Mutating a minibinder against a GyrI-like protein

The starting design is a helical minibinder of 67 residues, modelled against a GyrI-like domain-containing protein from Enterobacterales. All structures and binding effects here come from computation, not from measurement.

Target sequence: MSIKFVSKASLPITGIRVTGPYAESIPLGFDALSRWVERHAIDAKDWVALYWDDPSQVAPQALRADVAVGFPAEAVLPEDSAVTMVKQTIPGGLFAVYHTKVTKDNFSQAWEDFYTALAGSEYHPVKGACFERYLDDGRSGTYEIEIYQSIAKND

Starting binder: MSLLERFEELLSSEDFPRYEALYYIYRFKDRPEELKEIIRRVMRRNPDYSPSWRAAAEALLERLDRR

Modelled complex:
Amino acid sequence: MSIKFVSKASLPITGIRVTGPYAESIPLGFDALSRWVERHAIDAKDWVALYWDDPSQVAPQALRADVAVGFPAEAVLPEDSAVTMVKQTIPGGLFAVYHTKVTKDNFSQAWEDFYTALAGSEYHPVKGACFERYLDDGRSGTYEIEIYQSIAKND
Amino acid sequence: MSLLERFEELLSSEDFPRYEALYYIYRFKDRPEELKEIIRRVMRRNPDYSPSWRAAAEALLERLDRR
């Protein structure tokens, strides 16, 4: 288990809000996002998911997430009637970062392990961002990911 | 601001990132009644918060009861 505490610059993104069971909504969201990227020849970097809801706390049909890619804040979104894209910025600052490999079967455990480790540290969450960054496309059945949480040092 | 005050501030936002509550569950694993009191207080204060928020709050209470 490896958790790090690092400063990061802000990350402008554009993405799609999805609702529903993550096993279904996240792949559909990334498929729609990938089609948008291809359709508009976007130089896509920094693939992220912002998970607003923990499946242990929220019913599957109500689960909220955003799927997104890096997109310059000053750039104009191309017009597209097939999908509604929303710009937002992940604020910069100090983050706890947890690098790990997951499957669909142990994803929730990775998030619990992350917060267990953070609870034992000298840091606490603050208002900012909580998100997952994908380091590969998961074609082997595992995903290499980084989990991020905005933090400040305990007094 | 104390960590318990930060927990109350977190819950008081109707759209709070639900995973973040896990930090407090683990940080205060030996003092679950203090967290439960906060959750119940925010529930009483905000009867018009969404069903999604209410489900998350109830799930946290249930999780604290299993400890």

The binder's second helix supplies most of the interface. Its Y19, L22, Y23 and Y26 lie along the target helix bearing W111, E112 and Y115, while binder P17 and R18 meet a target loop at W52 and D53. From the first helix, L3 and R6 rest on target H124. From the fourth, A56, A59 and L60 meet target Q57, and R63 forms a salt bridge with target E112. Each variant is made from the parent sequence, meaning the best design so far, and is compared with it.

Q: What effect does D15Q+L35V+S52G have on binding to the target?

A: Strongly favourable: predicted binding improves greatly, and this variant becomes the parent sequence. In the binder's loop, D15 only grazes target R64, whereas Q15 hydrogen-bonds to target D53 and lies against Q57. A neutral amide plausibly suits this acidic target loop better than a carboxylate. Binder position 52 stays at the fringe and position 35 makes no lasting contact. The pose also shifts: binder P17 and R18 let go of target W52, while binder F16 and Y19 gain hydrogen bonds to target Q57 and S108, respectively. No single mutation can be given the credit.

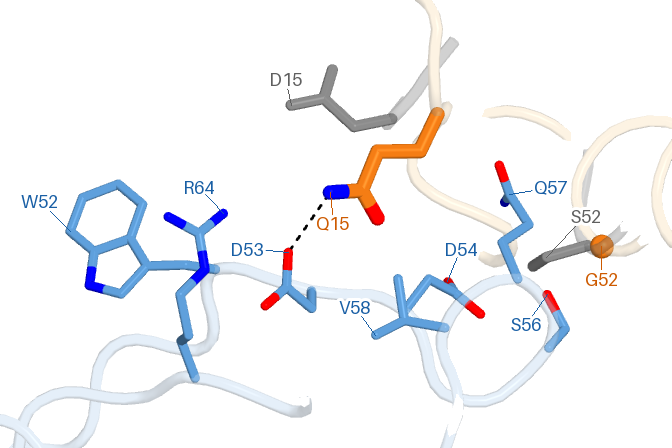
D15Q and S52G near target D53, Q57 and R64, with the old binder laid onto the new pose, old side chains in gray, new ones in orange and target residues in blue. Only one of the repeated predictions is pictured each time, with dashes for its possible hydrogen bonds; the discussion ignores those that don't recur across predictions.

Q: Is Q15E+R18K+Y23W a gain, a loss or a wash?

A: A large predicted loss. The variant cannot be placed reliably, so its contacts are unknown. In the parent sequence, Q15 bonds to target D53, R18 makes a backbone hydrogen bond with target D54, and Y23 nestles among target L118, A119 and P125 while bonding to the backbone of Y123. Glutamate may repel the aspartates and tryptophan may fit poorly, but these effects cannot be separated.

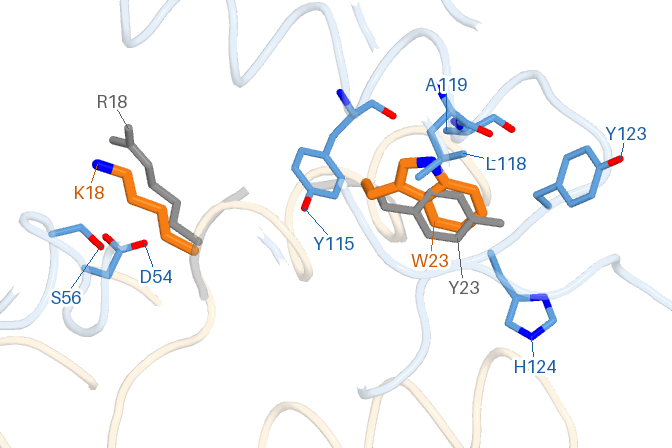
Y23W and R18K laid onto the earlier design's pose, near target D54, S56, L118 and Y123.

Q: How does R6Y+F16L+R63G alter the interaction between binder and target?

A: The modelled interaction is greatly diminished. Binder Y6 rests on target H124 as R6 does, but L16 lacks the backbone hydrogen bond and close contact of F16 with target Q57. Glycine at binder position 63 removes the salt bridge to target E112 and may loosen the fourth helix. Binder Q15 also loses its bond to target D53. Any of these could contribute.

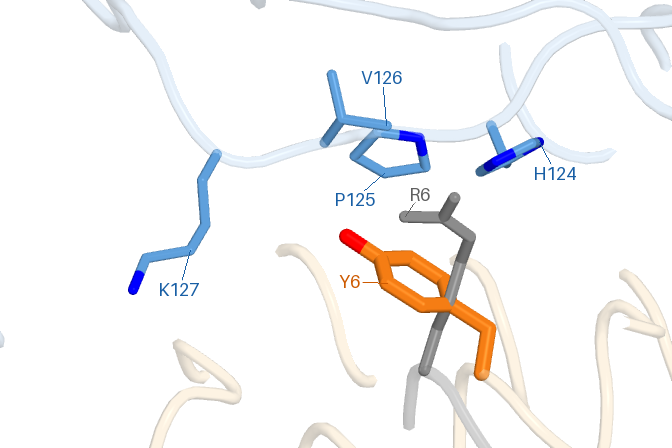
R6Y beside target H124, P125, V126 and K127.

Q: How would you characterise the effect of R6N+Y19Q+R27N?

A: Unfavourable: predicted binding suffers badly, and no dependable pose emerges. In the parent sequence, R6 leans on target H124, R27 skims target A119, and Y19 bonds to target S108 while lying against W111, E112 and Y115. Losing the tyrosine ring is a plausible cause, though this variant does not isolate it.

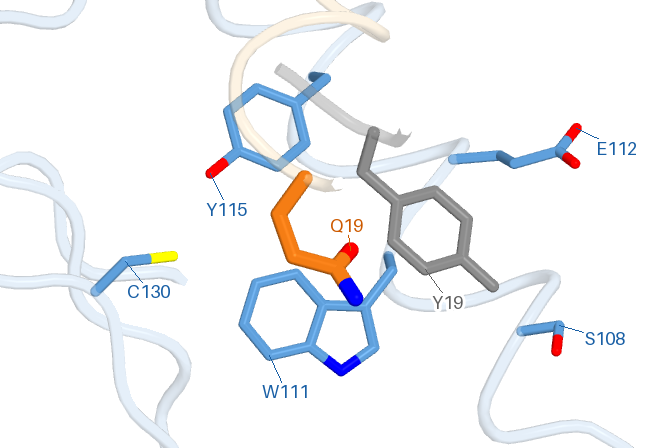
Y19Q with target S108, W111, E112 and Y115.

Q: A quick check on Y19N alone: gain, loss or wash?

A: A large computed loss. Binder N19 still touches target W111 and Y115 but gives up the tyrosine's contacts with S108 and E112. Binder L22 and R27 pick up contacts, yet Q15 loses its bond to target D53 and binder A56 leaves target Q57. In this parent sequence, the shorter side chain seems to unsettle the hold on the target loop as well.

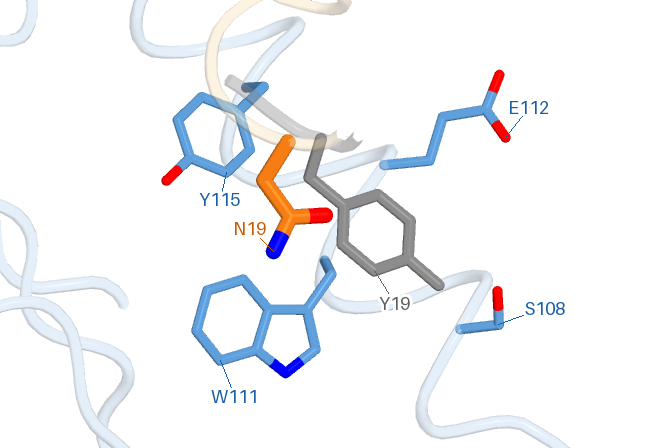
Y19N with target S108, W111, E112 and Y115.

Q: What does P17N do to the interaction?

A: The predicted interaction is enhanced, and P17N joins the parent sequence. Just before the binder's second helix, P17 brushes only target D54; N17 also comes lightly against target W111, Y115 and C130. These faint contacts do not clearly explain the gain. Releasing proline's backbone constraint may let the loop settle more comfortably.

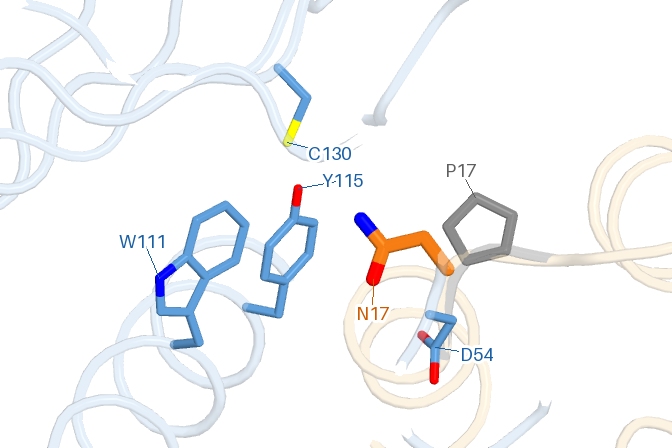
P17N near target D54, W111, Y115 and C130.

Q: What is the effect of R27K on binding?

A: Neutral: predicted binding is essentially unaltered. In the second helix, R27 only skims target A119 and N154, while lysine hydrogen-bonds to the target backbone at A119 and S121. Such bonds may do little more than replace bonds to water. The parent sequence keeps R27.

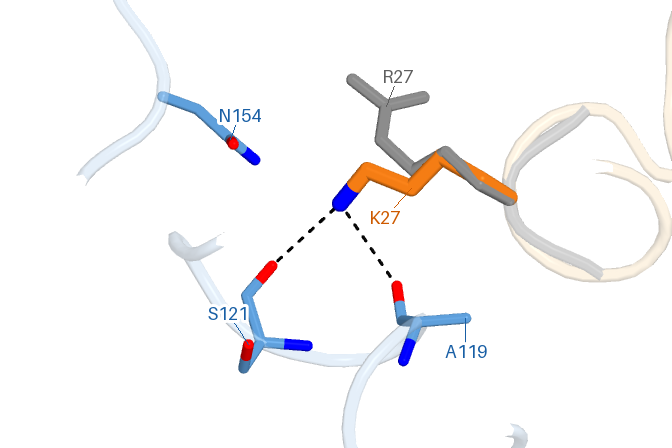
R27K beside target A119, S121 and N154.

Q: Does S2T come out as a gain, a loss or a wash?

A: A predicted wash. Neither serine nor the similar threonine engages the target from this spot near the binder's amino terminus, and the mutation is not kept.

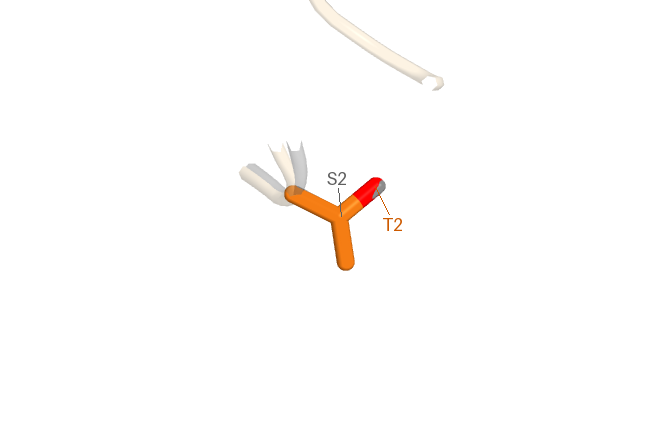
S2T, with no target residue close enough to draw.

Q: How does L22I change the interaction?

A: It leaves the modelled interaction about the same, so L22 stays. Both hydrophobic side chains reach from the second helix to target E112. Binder Y23 gains contact with target Y115 as binder E20 loses it, and binder Q15 slips off target V58.

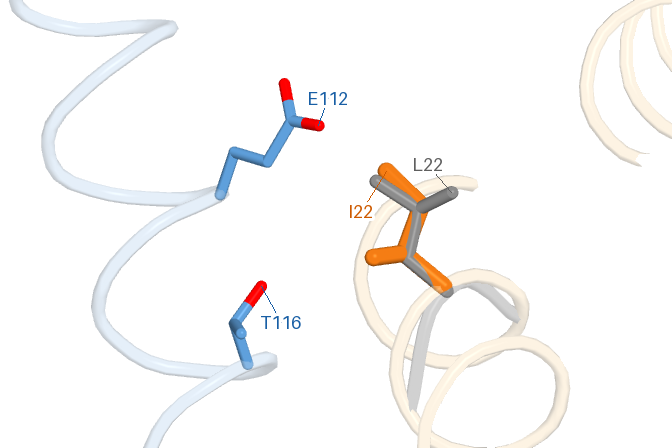
L22I beside target E112 and T116.

Q: How does binding respond to Y19N+L22I+L64V?

A: Neutrally: predicted binding hardly moves, and the parent sequence stands. Binder N19 again keeps only target W111 and Y115, I22 meets target E112 as leucine does, and binder position 64 stays out of contact. This time, however, binder Q15 retains its bond to target D53, and binder R18 gains a salt bridge to target E112, which may compensate. The cost of Y19N thus appears to depend on context, though whether N17, I22 or V64 cushions it is unresolved.

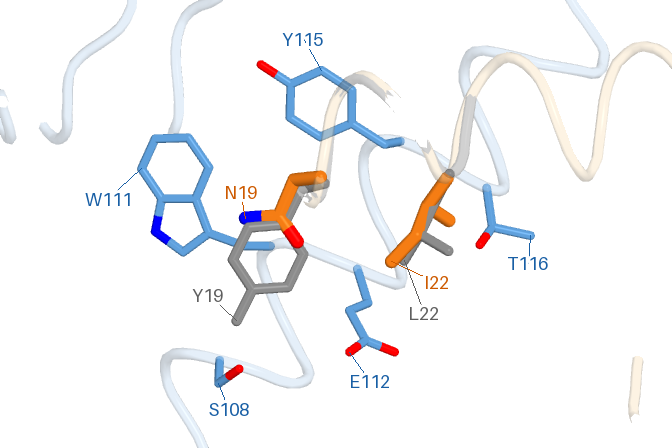
Y19N and L22I with target S108, W111, E112, Y115 and T116.

Q: Gain, loss or wash for E14D+G52F+A56L?

A: A large predicted loss. In the fourth helix, F52 presses on target Q57 and V58 where glycine makes only glancing contact, and L56 keeps alanine's contact with Q57. Binder position 14 loses its faint touch on that residue. Meanwhile, binder Q15 loses its hydrogen bonds to target D53 and the D54 backbone. The added bulk may crowd the target loop, although E14D could share the blame.

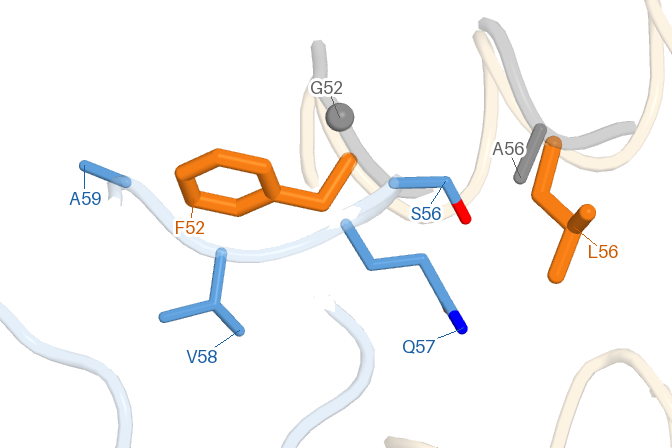
G52F and A56L beside target S56, Q57, V58 and A59.

Q: What happens to the interaction with S13E+L22I+V42A?

A: The computed interaction is little changed, and nothing is carried forward. Binder S13 has no steady partner, whereas E13 forms a salt bridge with target K127. Binder I22 preserves the contact with target E112, and position 42 in the third helix remains off the interface.

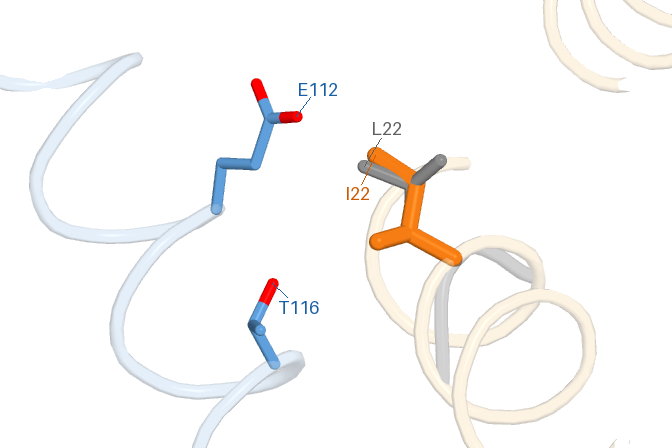
L22I next to target E112 and T116.

Q: What effect does S13E have by itself?

A: Neutral: expected binding is about the same, so S13 remains. The new glutamate again reaches from the binder's loop to target K127, while binder E20 loses contact with target Y115. The attraction may only just repay the cost of stripping water from the charges.

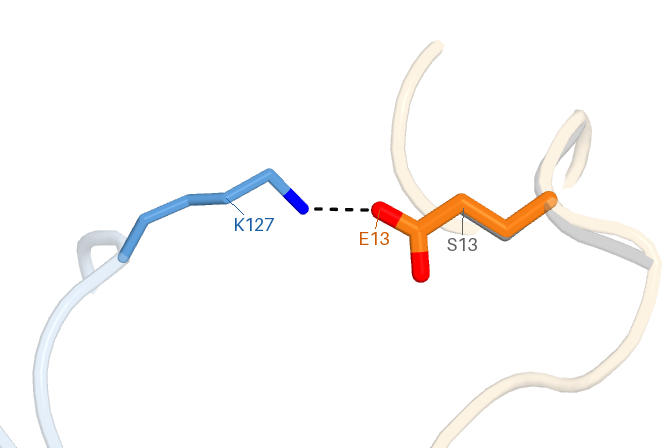
S13E with target K127.

Q: Is F16A a gain, a loss or a wash?

A: A large modelled loss. Alanine keeps the backbone hydrogen bond to target Q57 but lacks the ring that lies against it. Neighbouring binder Q15 also loses its bonds to target D53 and D54. The phenylalanine probably both covers Q57 and braces the binder's loop, which would also fit the earlier variant containing F16L.

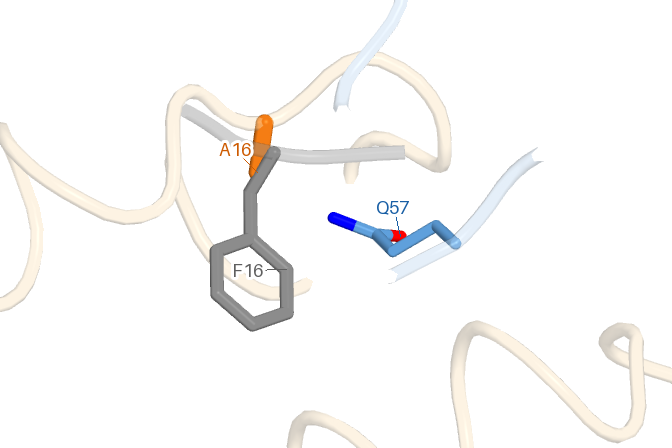
F16A beside target Q57.

Q: How does R27K+V42A+R45K alter the interaction?

A: It leaves the predicted interaction much as it is, and the parent sequence is unchanged. Binder K27 again replaces arginine's light touch with bonds to the backbone of target A119 and S121. Binder positions 42 and 45 have no lasting target contact before or after.

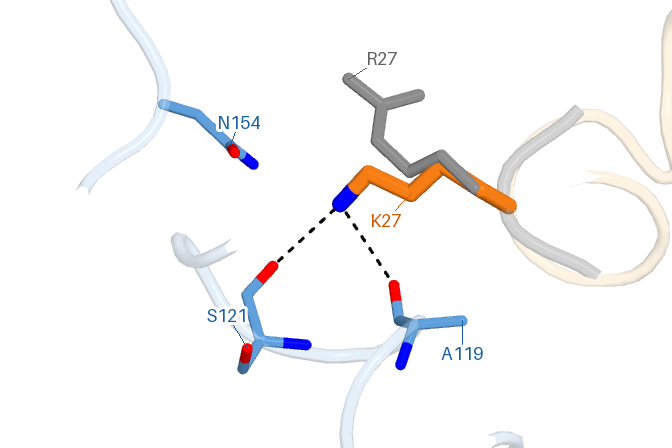
R27K near target A119, S121 and N154.

Q: How would you describe the effect of S13E+R27K+A55R?

A: Neutral: computed binding stays level, and the variant is set aside. Binder E13 gains its salt bridge to target K127, and binder K27 its bonds to target A119 and S121. In the fourth helix, R55 just reaches target S56, which alanine does not. Even together, these extra polar contacts bring no clear benefit.

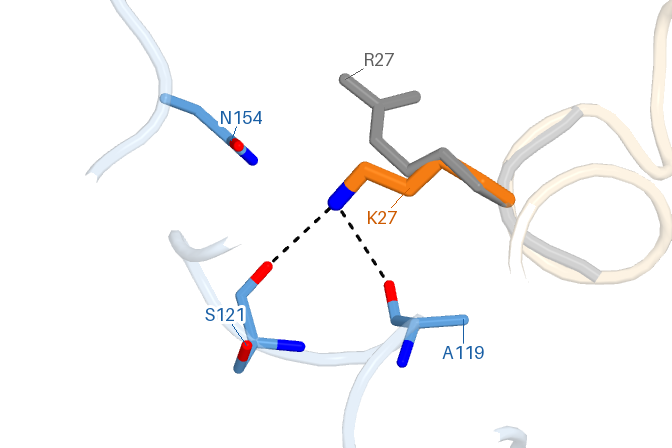
R27K with target A119, S121 and N154.

Q: A quick check on D48G: gain, loss or wash?

A: A predicted wash, so D48 stays. Neither residue holds the target from this binder loop, and an added contact between binder Y23 and target Y115 makes no evident difference.

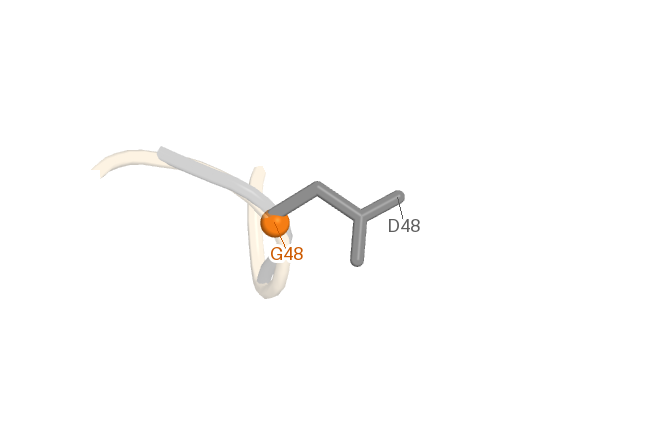
D48G, with no target residue near enough to show.

Q: What does E14K do to the interaction?

A: The modelled interaction is essentially unaltered, and E14 is retained. Glutamate and lysine alike only graze target Q57, so this binder loop position probably lies too far out for its charge to matter.

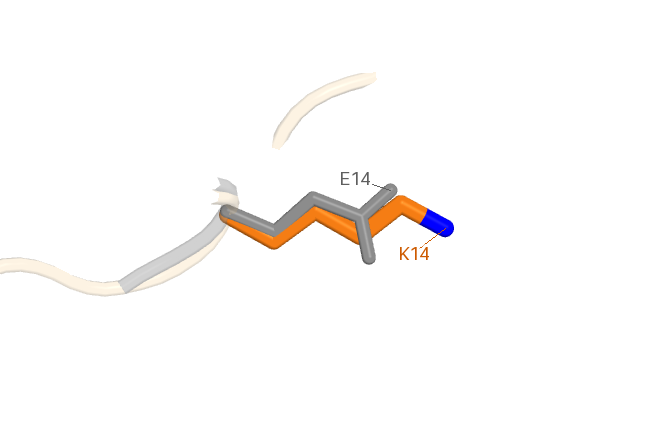
E14K, with no target residue within drawing range.

The best design overall is the starting sequence with D15Q+P17N+L35V+S52G. It is predicted to bind far better than the start, and its interface is modelled with confidence.

Final binder: MSLLERFEELLSSEQFNRYEALYYIYRFKDRPEEVKEIIRRVMRRNPDYSPGWRAAAEALLERLDRR

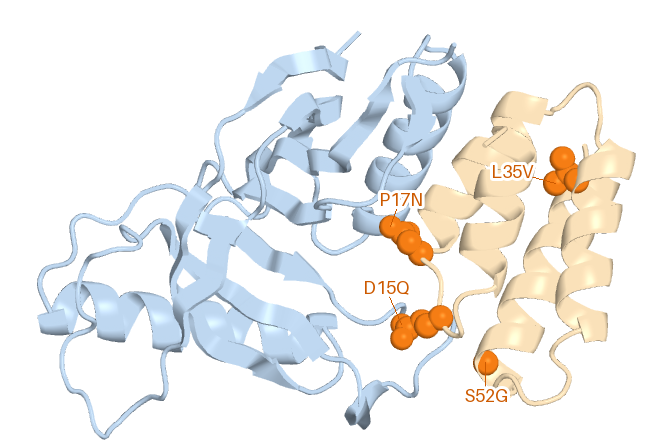
The final complex, with the target in pale blue, the binder in pale orange and side chains that differ from the start as orange spheres.

At the target loop from D53 to V58, the predictions favour a neutral hydrogen-bonding glutamine at binder position 15, an aromatic phenylalanine at 16 and asparagine over proline at 17. Every large predicted loss with a reliable pose lacks the bond from binder Q15 to target D53. Along the target helix, tyrosine is the safer choice at binder position 19, although asparagine is tolerated in one context. The best design also keeps binder Y23 against target L118 and P125, binder R18 bonded to target D54 and S108, binder Y26 and positively charged R63 paired with target E112, and binder L3 and R6 on target H124, though none of these is tested alone.

The predictions argue against shrinking binder F16. With less certainty, since the mutations come in groups, they also disfavour an acid at binder position 15, tryptophan at 23, bulk at 52 and 56, and glycine at 63. Extra polar contacts from positions 13 and 27 are tolerated but earn little, so the priority is to preserve the fit against the target loop.